Helical minibinder against an actinomycete acyl carrier protein

Acyl carrier proteins are small helical proteins that ferry growing acyl chains between enzymes. The site targeted here poses a mixed chemical problem: a greasy patch of isoleucine, valine, leucine, phenylalanine and alanine is ringed by charged and polar side chains. A binder must cover the patch with nonpolar surface and still offer suitable partners to the polar rim.

The target is the acyl carrier protein, possibly one domain of it: MSENPVVRDVDTVNESEVFDGIVSMLAEMLAEFDVDPSEIGRDTEFHDDLEMESIDLVALSGLLRERWGDQVNFAQFIAGMELEQIMHVTVGQLVRFVVDSVNNPSPGGEDQP
The starting binder, a 65-residue minibinder: RRRRRERKEELMKEAEAKFNIFLEWAREAGASPEEVESARAKLMILGEHYVDLILEAEEEEEEEQ

A model of the two together, with the target as the first chain:
Amino acid sequence: MSENPVVRDVDTVNESEVFDGIVSMLAEMLAEFDVDPSEIGRDTEFHDDLEMESIDLVALSGLLRERWGDQVNFAQFIAGMELEQIMHVTVGQLVRFVVDSVNNPSPGGEDQP
Amino acid sequence: RRRRRERKEELMKEAEAKFNIFLEWAREAGASPEEVESARAKLMILGEHYVDLILEAEEEEEEEQ
Repeated sequence: MSENPVVRDVDTVNESEVFDGIVSMLAEMLAEFDVDPSEIGRDTEFHDDLEMESIDLVALSGLLRERWGDQVNFAQFIAGMELEQIMHVTVGQLVRFVVDSVNNPSPGGEDQP
Repeated sequence: RRRRRERKEELMKEAEAKFNIFLEWAREAGASPEEVESARAKLMILGEHYVDLILEAEEEEEEEQ
């Protein structure tokens, strides 16, 4: 038996664990601004509520890839959205994208085992 | 005002550089050329909105002097 304390790190994830991870990333990224992580919810908008800009979302995407793998391809997420949708992206939408990407590695992840 | 144009150009170049690094990785990870260019166009438009907001905030501070 391979010994991995986080049994489901790459095979599957659930929304709660992805949400908690993203909130932790946001708390670290936004530490300078005294953002209260307990106030971040699934309906929280990155732009309007957290004052994050596109540059910040790109930085966040690197953290997502590091944590959950290359199948989390933020460029594909952006390509599938209109500008208005991107301006109102919520934490919950990103959580769903990461969950779907990890659990359902579709054509965006060409190197599927 | 002329300094504003130069400052905007600098901020846009910095944003573009960060976007290009990210998009190269995304292409290597499997995004199609069409997806990369679509994302690039959107990120550049959003980046310009961000830069304009920075410049507006700086100008409002100066005008309130």

Two binder helices face the site. In helix 1, Phe19 and Phe22 lay over target Ile55, Val58, Phe74 and Ala75. In helix 2, Leu43, Ile45 and Leu46 covered nonpolar residues from Val58 to Met87, while Glu35 and Lys42 made hydrogen bonds. Structures and the direction of every binding change were computed, and no measurement has confirmed them. Each candidate was built from the running best and replaced it only when predicted to bind better.

The candidate W25R/A39T was a far poorer predicted binder than the starting design. Trp25, in helix 1, had rested against target Arg65 and Asn73; Ala39, in helix 2, had sat against Ala75 and Ile78. No reliable placement emerged for either new side chain. Arg25 probably suffered from bringing a positive charge towards Arg65.

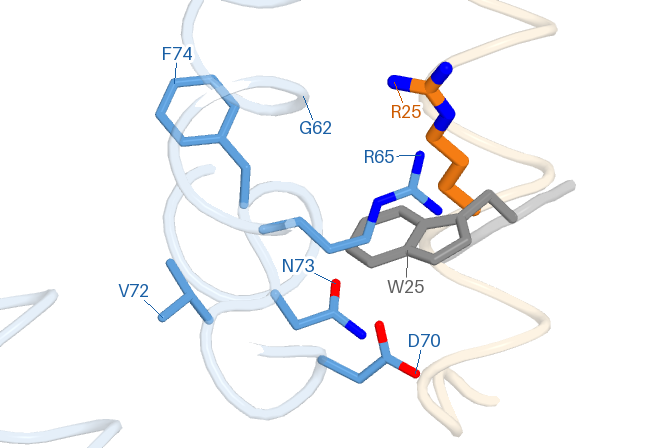
W25R near target Arg65, Asn73 and Phe74, with the old side chain gray, the new one orange and the target's residues blue, the variant being laid onto the earlier design's pose. Dashes in these pictures mark polar contacts in a single prediction; the discussion ignores those that don't recur across predictions.

F19L/A29P/E35N/S38G came next, and it too was a far poorer predicted binder. Phe19 had covered target Ile55 and Val58, Glu35 had hydrogen-bonded to Gln76, and Ser38 had touched Ala79; Ala29 had made only slight contact with Asp70 and Asn73. The modelled contacts were lost to uncertainty. Proline and glycine both tend to weaken helices, a likely part of the trouble.

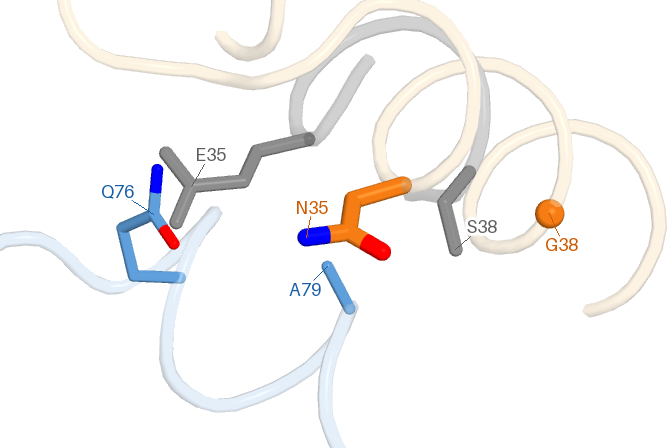
E35N and S38G beside target Gln76 and Ala79.

With A26P/E35D/Y50S, the result was again a far poorer predicted binder. The backbone of Ala26 had hydrogen-bonded to target Asn73, the Glu35 side chain to Gln76, and Tyr50 had lain against Glu53 and Ile55. None of the replacements could be placed with confidence. Proline, a poor fit inside a helix, may have disturbed helix 1.

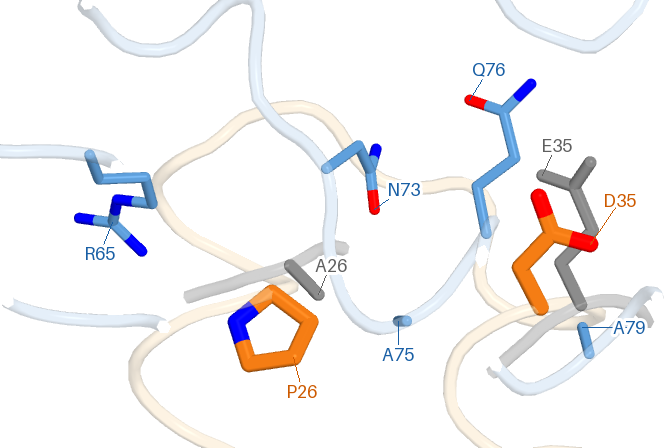
E35D and A26P near target Asn73, Gln76 and Ala79.

The candidate W25R/A39T/V51A repeated an earlier pair and added a substitution in helix 2; it was a far poorer predicted binder. Val51 had no steady contact with the target, so the contacts give V51A no obvious role. The likely repulsion between Arg25 and target Arg65 applied here as before, though A39T was again present and the two effects cannot be separated.

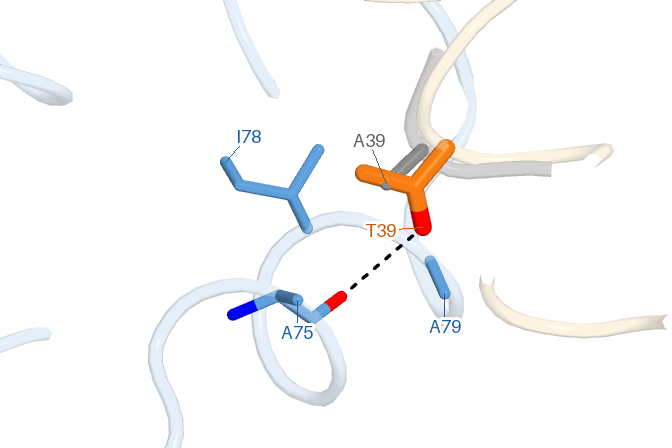
A39T beside target Ala75, Ile78 and Ala79.

I45E/Y50L, both in helix 2, gave a far poorer predicted binder. Ile45 had covered target Leu83, and Tyr50 had lain against Glu53 and Ile55. The new contacts could not be read reliably. A charged glutamate is a poor match for the nonpolar Leu83, which may explain part of the loss.

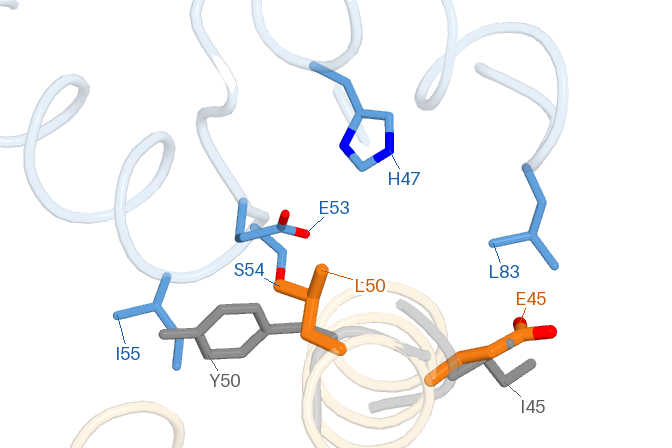
Y50L and I45E near target Glu53, Ile55 and Leu83, the variant laid onto the earlier design's pose.

For F19L/A26V/A31V, the prediction was a far poorer binder. Phe19 had spanned target Ile55 and Val58, Ala26 had supplied its backbone hydrogen bond to Asn73, and Ala31, in the loop, had only grazed Asn73 and Gln76. The model gave no dependable view of the new side chains. Leucine is smaller than phenylalanine and has no aromatic ring, so it probably covered less of the patch.

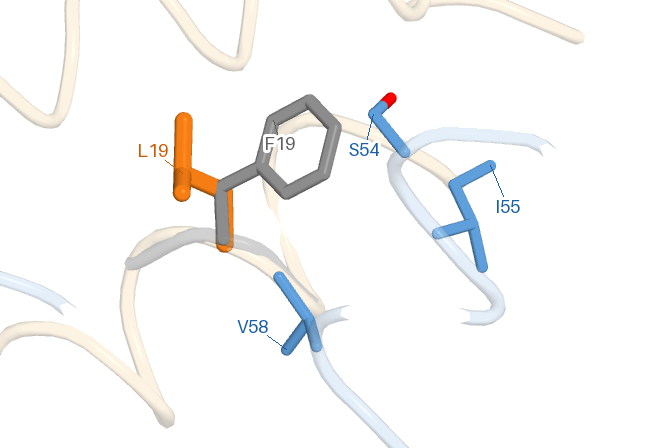
F19L near target Ser54, Ile55 and Val58, the variant laid onto the earlier design's pose.

F22E/A31R/A39M was likewise a far poorer predicted binder. Phe22, in helix 1, had nestled among target Val58, Phe74 and Ala75, and Ala39 had sat against Ala75 and Ile78. The modelled pose was too uncertain to show what replaced these contacts. Putting a negative charge among such nonpolar neighbours was probably costly.

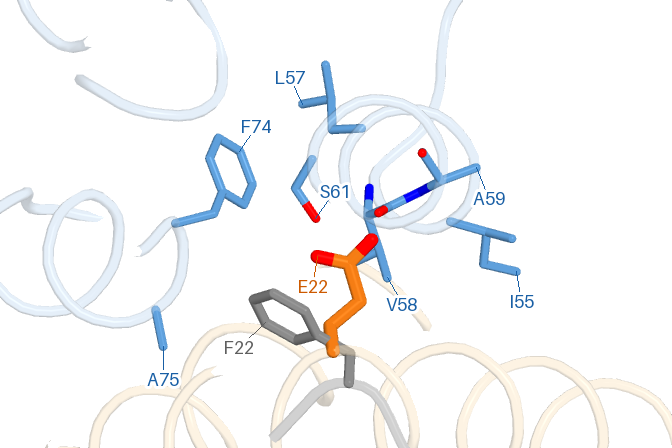
F22E near target Val58, Phe74 and Ala75, the variant laid onto the earlier design's pose.

The candidate A29Y/A39S/K42M/L43E was a far poorer predicted binder than the running best. The Lys42 side chain had hydrogen-bonded to the target's backbone at Ile78, Ala79 and Met81, and Leu43 had covered Val58. No trustworthy new contacts appeared. Methionine cannot replace lysine's hydrogen bonds, a plausible contributor among four simultaneous changes.

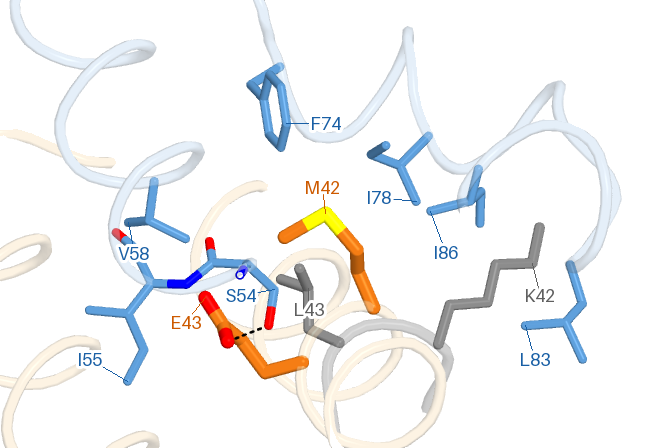
K42M and L43E near target Val58, Ile78, Leu83 and Ile86.

F19L/L43A was another far poorer predicted binder. Phe19 and Leu43 had approached target Val58 from the two helices, with Phe19 also reaching Ile55. Neither replacement had a confident position. Both are smaller than the originals, so the likely cost was lost nonpolar cover, but the pair does not show which mattered more.

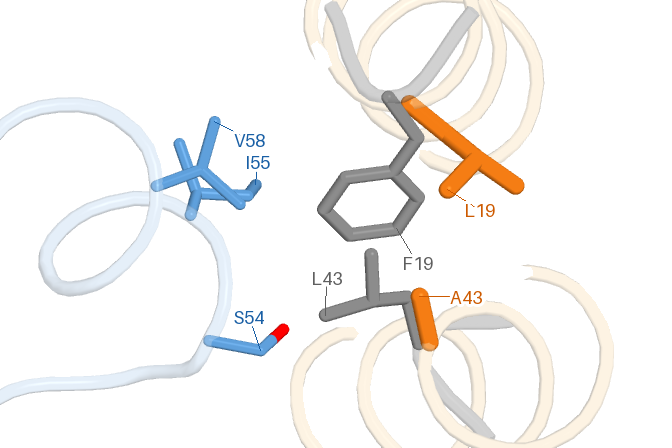
F19L and L43A near target Ile55 and Val58, the variant laid onto the earlier design's pose.

A26L/G47K/Y50E proved a poorer predicted binder. Tyr50 had lain against target Glu53 and Ile55, Gly47 had brushed Ser54, and the backbone of Ala26 had bonded to Asn73. The replacements' positions remained unclear. Glu50 probably met repulsion from the like-charged Glu53.

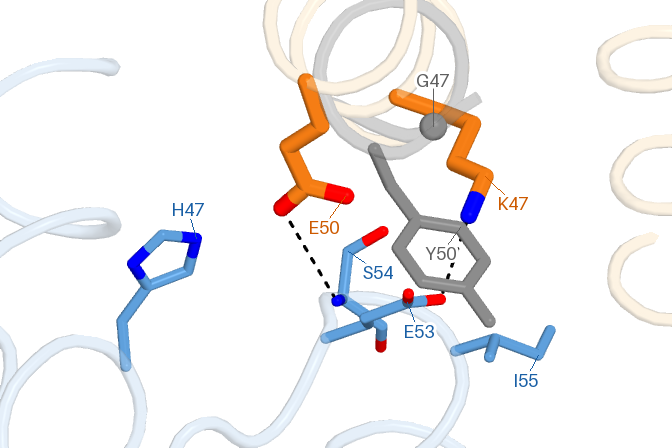
Y50E and G47K near target Glu53, Ser54 and Ile55.

A15I/F19Y/L53K was a better predicted binder and became the running best. Tyr19 kept the contacts with target Ile55 and Val58 and gained a hydrogen bond to Ser54. Lys53, replacing a leucine with no steady target contact, formed a salt bridge with target Glu53. Ile15 lost Ala15's contact with Ile55. The added polar pairings probably helped, but their shares were not isolated.

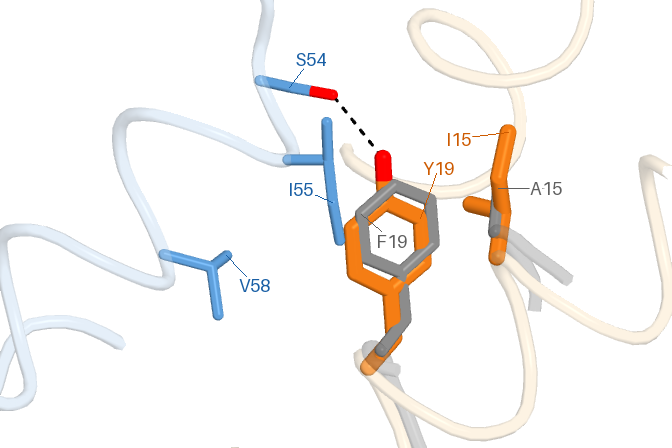
F19Y and A15I near target Ser54, Ile55 and Val58.

Y19P/E35D, built on that design, was a far poorer predicted binder. Tyr19 had combined nonpolar contact with a hydrogen bond to target Ser54, and Glu35 had bonded to Gln76. Neither new residue was placed reliably. Proline removes the aromatic ring and tends to disrupt a helix, so Y19P is a likely, though unproven, source of much of the loss.

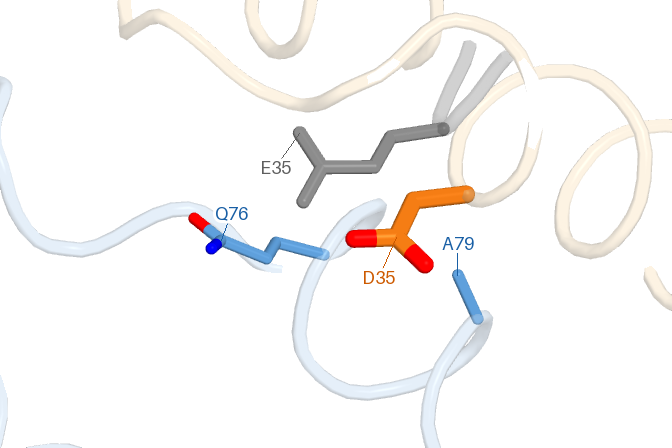
E35D beside target Gln76 and Ala79.

K18V/W25Q/E28T/E35K was a poorer predicted binder. Val18 touched target Val58 as well as Ile55, where Lys18 had met only the latter. Gln25 exchanged Trp25's packing against Arg65 for a hydrogen bond, and position 28 had no steady contact before or after. Lys35 stayed against Gln76 and Ala79 but lost Glu35's hydrogen bond to Gln76, which may have contributed.

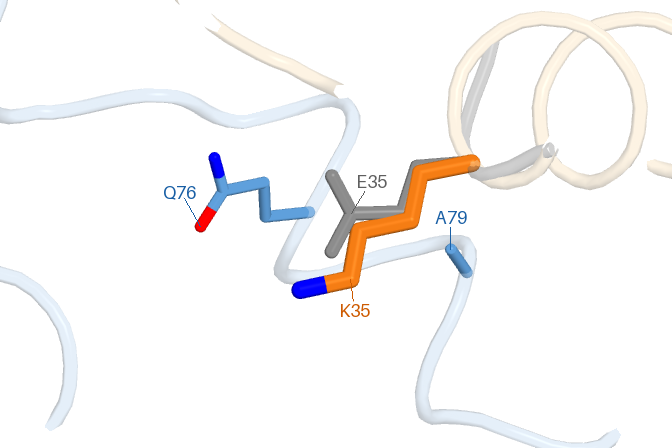
E35K beside target Gln76 and Ala79.

The candidate K18S/G30S/L43M was a far poorer predicted binder. Ser18 still touched target Ile55. Ser30, in the loop, gained a hydrogen bond to Asn73 and a backbone one to Gln76. Met43 gave up Leu43's contact with Val58 and met Ser54 and Ile78 instead. Losing Val58 may have hurt, but these contacts do not explain so large a drop.

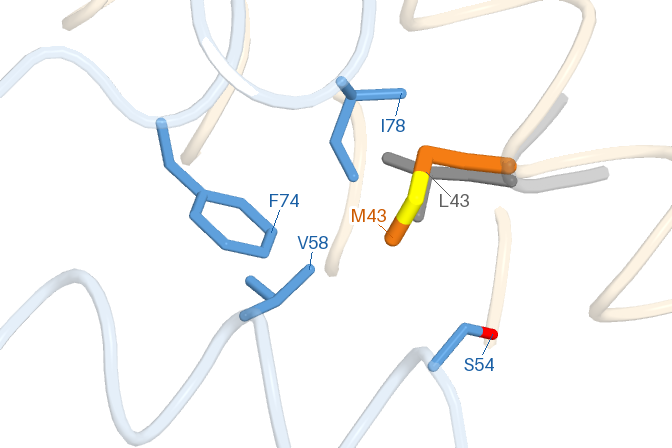
L43M near target Ser54, Val58 and Ile78.

K13R/K18R/W25E/E64Q was a better predicted binder and became the running best. Arg18 kept Lys18's contact with target Ile55, while positions 13 and 64 had no steady contact before or after. Glu25 replaced Trp25's packing on Arg65 with a salt bridge. That pairing of opposite charges is the clearest candidate for the gain, although four substitutions arrived together.

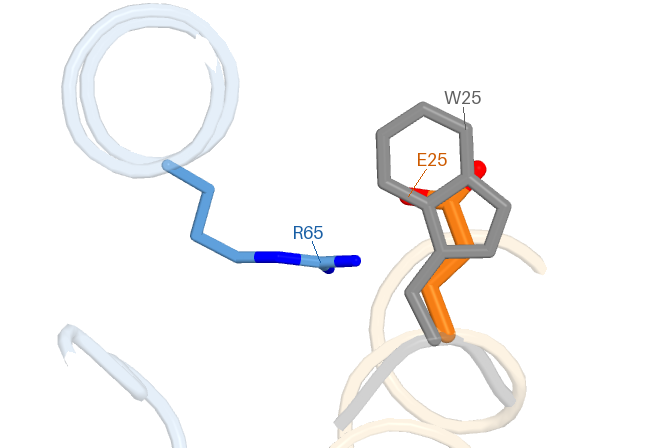
W25E beside target Arg65.

R1S/H49R was also a better predicted binder, and it took over as the running best. Position 1 had no steady target contact with either residue. Arg49, in helix 2, made light contact with target Leu83 and Met87, where His49 had made none that was steady. So little new contact does not really explain the improvement.

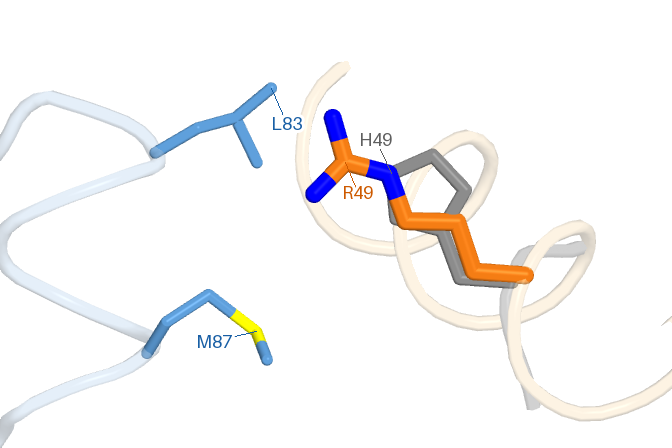
H49R near target Leu83 and Met87.

L23M/A39K/L43K was a far poorer predicted binder. Leu23 had lightly touched target Ala75, Ala39 had sat against Ala75 and Ile78, and Leu43 had covered Val58 and Ile78. The new side chains could not be located with confidence. Two lysines probably brought charge into a largely nonpolar area.

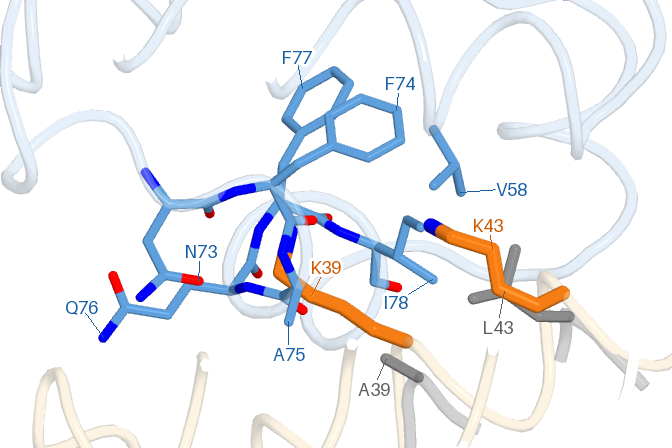
L43K and A39K near target Val58, Ala75 and Ile78, the variant laid onto the earlier design's pose.

Y19H/S38N/K53E was a poorer predicted binder. His19 kept the hydrogen bond to target Ser54 but lost contact with Ile55 and Val58, and Asn38 stayed against Ala79. Binder Lys53 had hydrogen-bonded to target His47 and formed a salt bridge with target Glu53; its replacement only skimmed His47. Setting glutamate near glutamate probably added repulsion.

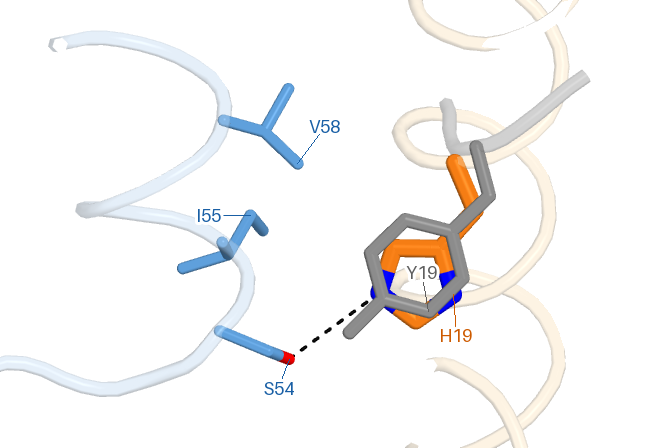
Y19H near target Ser54, Ile55 and Val58.

The overall best was therefore the candidate that added R1S/H49R, which also carried A15I/F19Y/L53K and K13R/K18R/W25E/E64Q. It was a far better predicted binder than the starting design: SRRRRERKEELMREIEARYNIFLEEAREAGASPEEVESARAKLMILGERYVDKILEAEEEEEEQQ

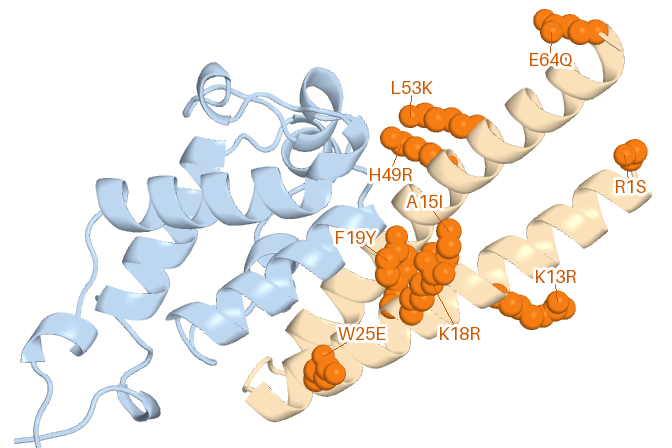
The whole final complex, with the target pale blue, the binder pale orange and the side chains that differ from the start as orange spheres.

For this target, the predictions favor a nonpolar centre with matched charges at its edge. Position 22 appears to need a large aromatic side chain against Val58, Phe74 and Ala75, and position 43 a leucine against Val58 and Ile78. Ile45 and Leu46 extend that cover towards Leu83, Ile86 and Met87, though Leu46 was never varied. Position 19 favored tyrosine, which joins nonpolar contact to a hydrogen bond with Ser54; leucine, proline and histidine all appeared in poorer candidates.

At the rim, the predictions favor a negative side chain at position 25 facing target Arg65, and a positive one at position 53 facing target Glu53. Glu35, bonded to Gln76, and Lys42, bonded to the target's backbone, are best kept. So is Ala39: threonine, serine, methionine and lysine there all came in far poorer candidates, though never alone. What to avoid is charge against the nonpolar patch, like charges facing each other, and proline within either helix. Since substitutions nearly always came in groups, these remain predicted preferences for single positions, not proven rules.